Interviewer: The target is an HTH iclR-type domain-containing protein from Alphaproteobacteria.

Target sequence: MAGDGAARSKLANRARREGDVATILEAHYPEYQYRVVQFLIEHLSDVSRTFKGDLQSSLVLAVIGQVWLNALKAPDGSYLDPAHLPPERLGTSATRISDVTGIPRQTVRRKLEVLEERGWIVRNPDCIYRLSSSDGETAARRDLSDLDARAILRFARLFTDLEKIVTAAGQEAHETGASASGKRA

Starting minibinder: SLSSLYRDFFFVSILLIVIALYVRHNDGFSDDIVDFLLDFNRDLSQAKDEKEARKVFKKYKSRFEKLAKKVDDDDDDDNEEAKRAMSFAMSFFQ

Modelled complex:
Amino acid sequence: MAGDGAARSKLANRARREGDVATILEAHYPEYQYRVVQFLIEHLSDVSRTFKGDLQSSLVLAVIGQVWLNALKAPDGSYLDPAHLPPERLGTSATRISDVTGIPRQTVRRKLEVLEERGWIVRNPDCIYRLSSSDGETAARRDLSDLDARAILRFARLFTDLEKIVTAAGQEAHETGASASGKRA
Amino acid sequence: SLSSLYRDFFFVSILLIVIALYVRHNDGFSDDIVDFLLDFNRDLSQAKDEKEARKVFKKYKSRFEKLAKKVDDDDDDDNEEAKRAMSFAMSFFQ
């Protein structure tokens, strides 16, 4: 019952903050909606154009990329060398991708063939698919670096716009609270 | 009530984005679709009540119908989910 109260307290504080932010965004829904929908339109159209209209391939690749990054992440936040890990830890199967994405398994297999032909993934012996990597860099990262750079800028804009909503609401609450107290030093 | 109205229109905007993504033109996500979605989202976000929102839907009805026809003319269109989503979205444009 005791023992890790600090870890439980951190999780509770984070959940409380997330709830506070969600409440603020709901109270300012029109601006929140405008910014999120604009981001989705611009980002998804950029990804679609980059993948020549094949968004299912982009989703399949993203799942493999998440498995890759998660396997490499050390507890201290540093990243391990993929050459020192078993290949099966660095990838996932068509069945697991289908379960996560909801894309039918046969369709996932076809997308994996497309991605393999492009040189972005490789198939290991146990039908485990991982990112194609050499000299500390994945082929996907190299080939998609321009898309990634544009995505970072779009996300930074969205974050900044949403942060303004949250900050303004905090200042309004502070000013209202100070005025309601009626105390002036 | 205004917050509830914008929630309805937010879901319609998301639905239209999903429809555009499922029904690909040969050139993928065409500039006409992107322009429609950006313009529609901007105008709809500025509507202050249901009357103004209905004016936005009426304003964009013709452009939506043209885009919907391009979708229906796709020979590889046995996607029943996309057809159901399109029918639901069209109900907002009347």

All structures and binding effects here are computed predictions, not measurements.

What happens when the first round changes the binder's phenylalanine 29 to serine and leucine 37 to isoleucine?

Designer: Predicted binding is weaker. Both positions lie in the second helix, but neither this variant nor the starting design can be placed reliably on the target, so contacts cannot explain why.

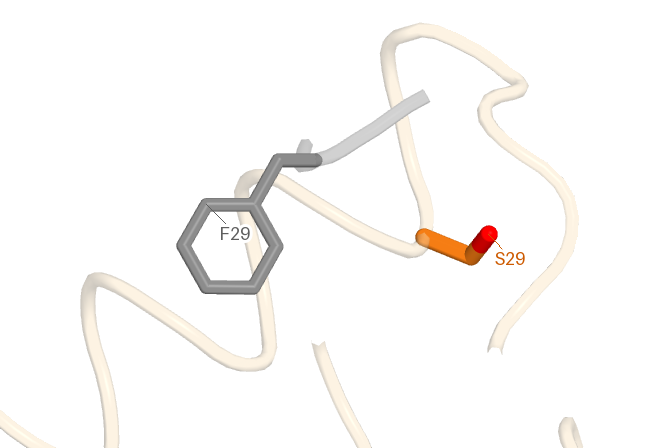
Phenylalanine 29 to serine, with the old binder overlaid on the new pose; close-ups show old side chains gray, new ones orange and target residues blue, though none is near enough here. In every panel, a dashed line is a polar contact in that particular model; a bond that most other predictions lack is treated as absent in the text.

Interviewer: What about phenylalanine 29 to tyrosine, aspartate 31 to alanine and leucine 37 to alanine?

Designer: The predicted effect is negative. The second helix gains a hydroxyl and loses a charge and some hydrophobic bulk, but how it meets the target remains uncertain.

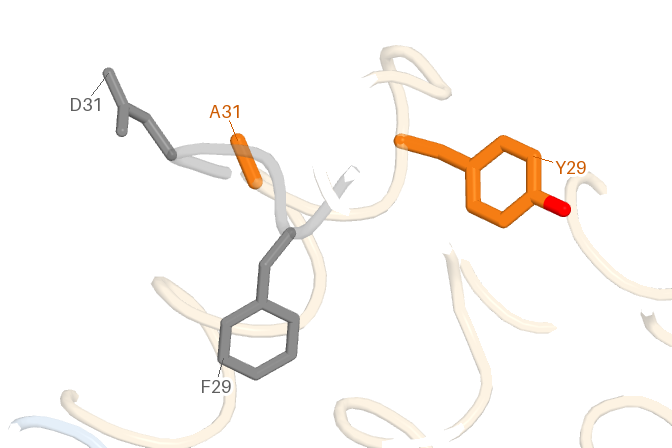
Phenylalanine 29 to tyrosine and aspartate 31 to alanine, with the old binder overlaid on the new pose and no target residue in range.

Interviewer: And arginine 7 to lysine with leucine 38 to phenylalanine?

Designer: That is a poorer predicted binder. The first helix keeps its positive charge and the second gains a ring, with no dependable contacts to interpret.

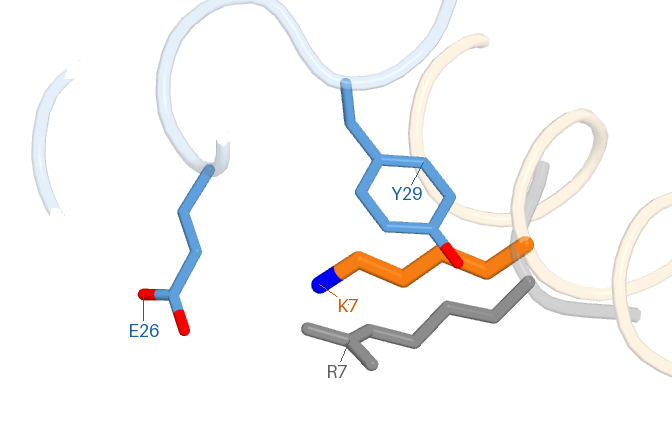
Arginine 7 to lysine, with the target's Glu26 and Tyr29.

Interviewer: How do arginine 7 to threonine and asparagine 41 to isoleucine fare?

Designer: The modelled interaction gets weaker. Both new side chains branch close to the backbone, which helices generally dislike, though the unsettled pose leaves that a guess.

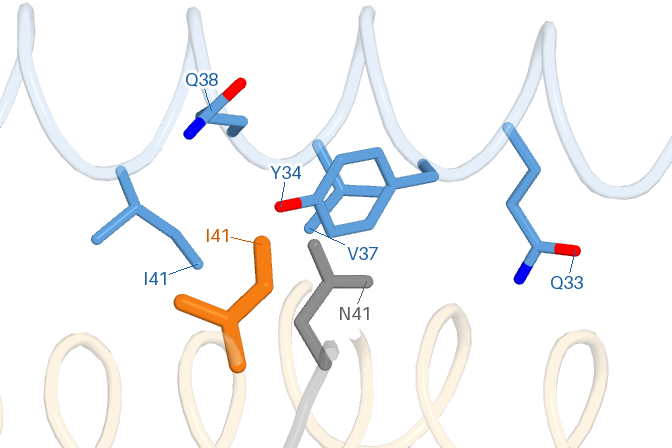
Asparagine 41 to isoleucine, with target residues including Gln33, Tyr34 and Gln38.

Interviewer: Next come phenylalanine 10 to isoleucine and phenylalanine 29 to tyrosine.

Designer: Predicted binding is weaker again. The first helix loses an aromatic ring and the second gains a hydroxyl, but the placement is too uncertain to suggest a cause.

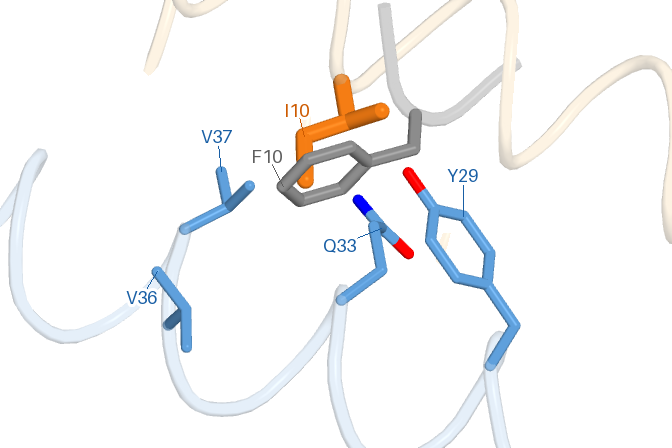
Phenylalanine 10 to isoleucine, with the target's Tyr29, Gln33, Val36 and Val37.

Interviewer: What of tyrosine 6 to arginine, arginine 7 to isoleucine and aspartate 31 to asparagine?

Designer: Their predicted effect is negative. A positive charge shifts along the first helix and a negative one leaves the second, still without a trustworthy pose. The starting design remains the parent sequence.

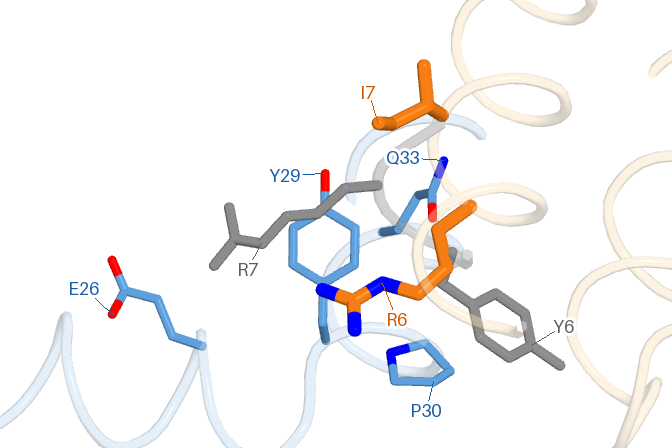
Tyrosine 6 to arginine and arginine 7 to isoleucine, with the target's Glu26, Tyr29, Pro30 and Gln33.

Interviewer: And tyrosine 6 to histidine with histidine 25 to lysine?

Designer: Predicted binding is far stronger, and both mutations enter the parent sequence. The binder now has a defined position. Its His6, in the first helix, rests against the target's Tyr29, Pro30 and Gln33 and hydrogen-bonds to that glutamine. A compact ring with polar nitrogens plausibly suits this mix of packing and bonding. The binder's Lys25, in a loop, makes no consistent target contact, but the two change together, so histidine cannot take sole credit.

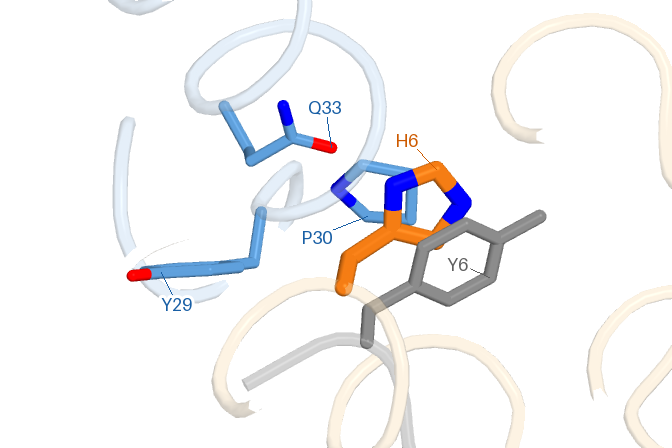
Tyrosine 6 to histidine, with the target's Tyr29, Pro30 and Gln33.

Interviewer: What follows from leucine 21 to isoleucine, tyrosine 22 to phenylalanine and serine 30 to isoleucine?

Designer: The modelled interaction gets stronger, and all three join the parent sequence. In the binder's first helix, Ile21 preserves the contact with target Leu55 and the backbone hydrogen bond to Gln56. Phe22 still meets target Ile103, but without a hydroxyl it loses the bond to Thr101's backbone.

In the second helix, Ile30 reaches the target's Gly53 and Leu55, where serine had no lasting partner. That added hydrophobic cover may help, though it is not isolated. Elsewhere, binder Val34 picks up target Ile41 as binder Ile17 leaves it, and binder Phe29 leaves target Leu44 and Ser45.

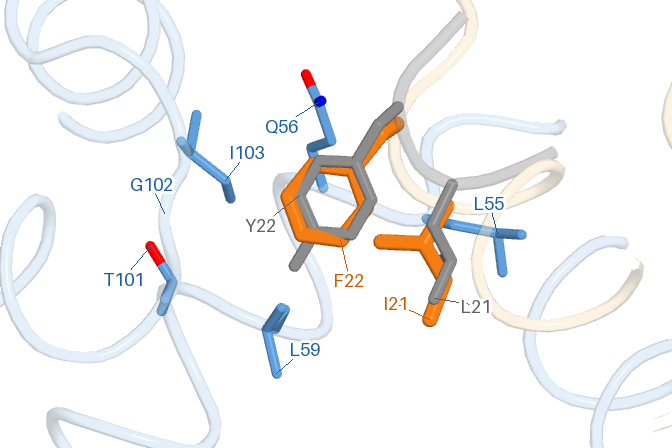
Tyrosine 22 to phenylalanine and leucine 21 to isoleucine, with target residues including Leu55, Gln56, Thr101 and Ile103.

Interviewer: How about valine 34 to leucine and asparagine 41 to glutamine?

Designer: This is a much poorer predicted binder. In the parent's second helix, Asn41 hydrogen-bonds to the target's Gln33, Gln38 and Tyr34 backbone. Glutamine, one carbon longer, still lies against that patch but makes none of those bonds here. Binder Leu34 keeps target Ser45 and trades Ile41 for Leu44. The longer side chains may shift the fit, since binder Leu2 also loses target Pro30, and binder Phe10 loses Tyr32.

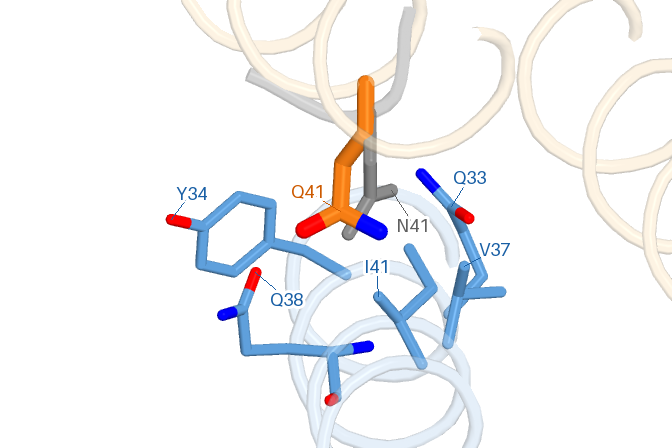
Asparagine 41 to glutamine, with target residues including Gln33, Tyr34 and Gln38.

Interviewer: Then phenylalanine 22 to histidine, isoleucine 30 to leucine and leucine 44 to phenylalanine?

Designer: The predicted effect is strongly negative. The binder's His22 gives up target Ile103 and only grazes Gln56 and Thr101, suggesting that a smaller, polar ring suits this hydrophobic spot poorly. Leu30 keeps target Leu55 but exchanges Gly53 for Ser48, while binder position 44, in the second helix, just brushes target Gln33 either way. Binder Ile21 gains target Leu59, but His6 loses its hydrogen bond, and the contacts with target Pro30 from Leu2 and Tyr32 from Phe10 disappear.

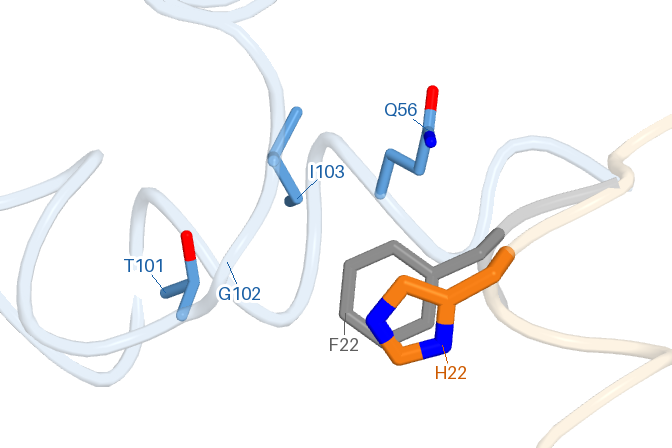
Phenylalanine 22 to histidine, with the target's Gln56, Thr101, Gly102 and Ile103.

Interviewer: What do histidine 6 to leucine and phenylalanine 10 to tyrosine do?

Designer: Predicted binding is much weaker. Leucine still touches the target's Tyr29 and Pro30, but its side chain cannot hydrogen-bond to Gln33. The parent's Phe10 nestles among target Tyr29, Tyr32, Gln33, Val36 and Val37, whereas tyrosine retains only Val37. Perhaps there is no room for its hydroxyl, although either mutation could be responsible. The binder's Leu2, Phe9 and Ser13 lose contacts too.

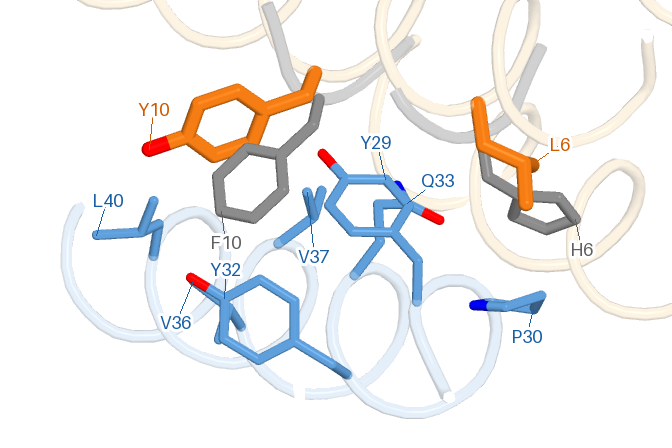
Phenylalanine 10 to tyrosine and histidine 6 to leucine, with target residues including Tyr29, Tyr32, Gln33 and Val37.

Interviewer: And serine 13 to alanine, asparagine 41 to glutamine and glutamine 46 to lysine?

Designer: The modelled interaction gets weaker. Ala13, in the binder's first helix, keeps serine's contact with target Val37, and position 46, in the second, has no regular partner before or after. This time Gln41 bonds to target Gln33 and Gln38 but still misses the Tyr34 backbone. Both glutamine variants lose that bond, which suggests asparagine's shorter reach fits better. Binder Ile30 also gains target Ser48, while Leu2 loses target Pro30.

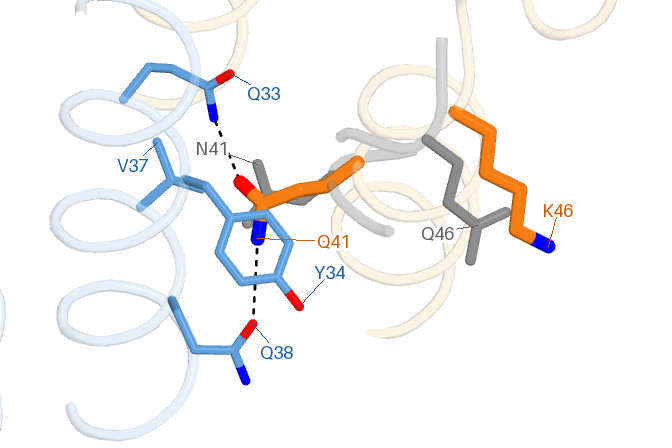
Asparagine 41 to glutamine and glutamine 46 to lysine, with the target's Gln33, Tyr34, Val37 and Gln38.

Interviewer: What about phenylalanine 22 to tyrosine with leucine 44 to phenylalanine?

Designer: It is a far poorer predicted binder. The local contacts hardly explain it: binder Tyr22 keeps target Ile103, adds Leu59 and Thr101, and regains the bond to the Thr101 backbone, while Phe44 only skims target Gln33. The cost may lie elsewhere, as binder Ile21 loses its backbone bond to target Gln56, and binder Leu2 and Phe10 lose Pro30 and Tyr32 respectively. Both rounds containing Phe44 fare badly, but neither isolates it.

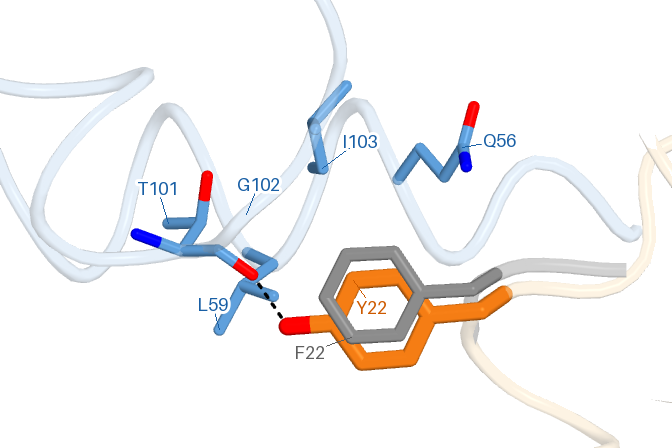
Phenylalanine 22 to tyrosine, with target residues including Leu59, Thr101 and Ile103.

Interviewer: How do histidine 6 to tyrosine, arginine 24 to aspartate and valine 34 to isoleucine fare?

Designer: The predicted effect is large and negative. Tyr6 covers the same target residues as histidine without the bond to Gln33. The binder's loop residue Arg24 has no stable contact, whereas aspartate sits near target Asp54, where like charges may repel. Binder Ile34, like leucine earlier, trades target Ile41 for Leu44. Although binder Ile17 gains target Ile41, Phe9 and Phe10 lose some packing. Any of the three mutations could contribute.

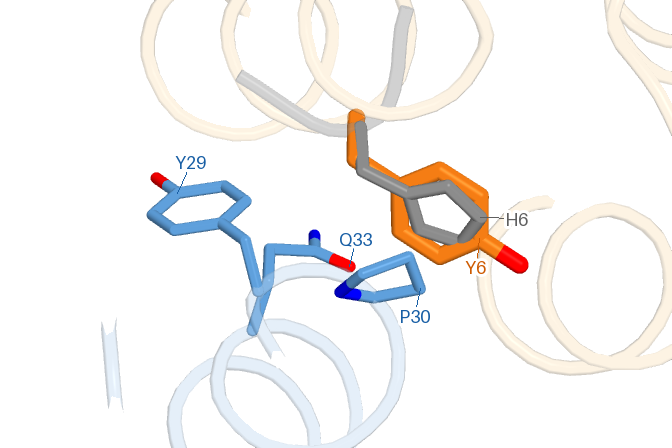
Histidine 6 to tyrosine, with the target's Tyr29, Pro30 and Gln33.

Interviewer: And histidine 6 to isoleucine, phenylalanine 10 to glutamine and serine 13 to tryptophan?

Designer: Predicted binding is far weaker, and the binder can no longer be placed reliably. Its first helix loses the histidine that bonds to target Gln33 and the broadly packed phenyl ring, and gains bulk where serine meets target Val37. Together these probably disrupt the binding face.

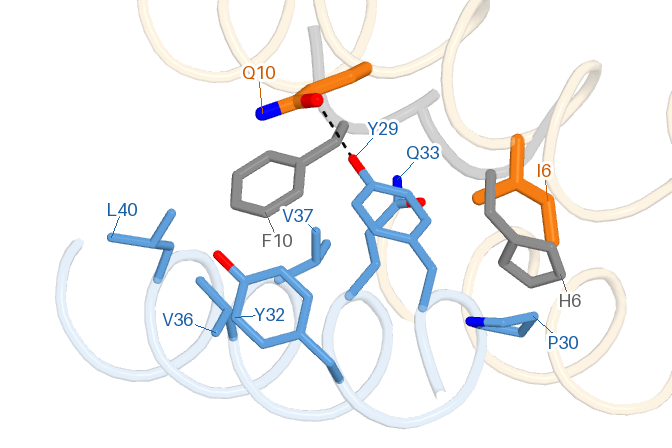
Phenylalanine 10 to glutamine and histidine 6 to isoleucine, with target residues including Tyr29, Gln33 and Val37.

Interviewer: Which design comes out best overall?

Designer: The one from round eight, with His6, Ile21, Phe22, Lys25 and Ile30. Its predicted binding is far stronger than the starting design's, with a confidently modelled interface.

Final sequence: SLSSLHRDFFFVSILLIVIAIFVRKNDGFIDDIVDFLLDFNRDLSQAKDEKEARKVFKKYKSRFEKLAKKVDDDDDDDNEEAKRAMSFAMSFFQ

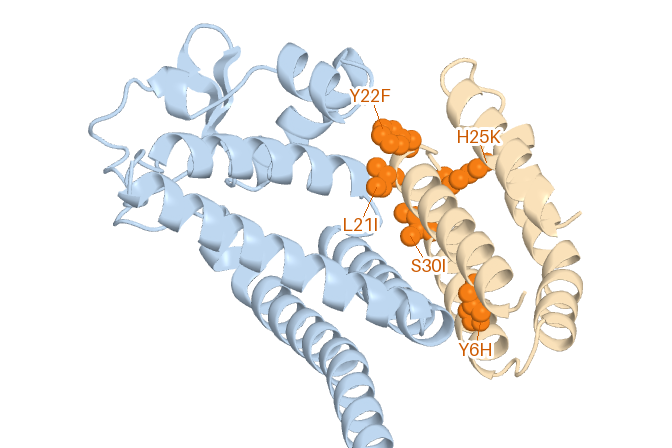
The final complex, with the target pale blue, the binder pale orange and side chains that differ from the start as orange spheres.

Interviewer: What does this target want from a binder?

Designer: The predictions favor well-fitted polar groups beside hydrophobic packing. Around target Gln33, they favor a compact hydrogen-bonding ring at binder position 6, a plain phenyl ring at 10, and a short amide at 41 that also bonds to target Gln38 and the Tyr34 backbone.

Further along, they favor nonpolar side chains: Ile21 and Ile30 against target Leu55, Phe22 against target Ile103, and a small Val34 joining Leu37 and Leu38 around target Ile41. Binder Ile17 covers target Leu40 and Leu44.

They disfavor losing the histidine's hydrogen bond, polar replacements at binder positions 10 and 22, larger side chains at 34, 41 and 44, and negative charge near target Asp54. Because every round combines mutations, each of these preferences remains an inference.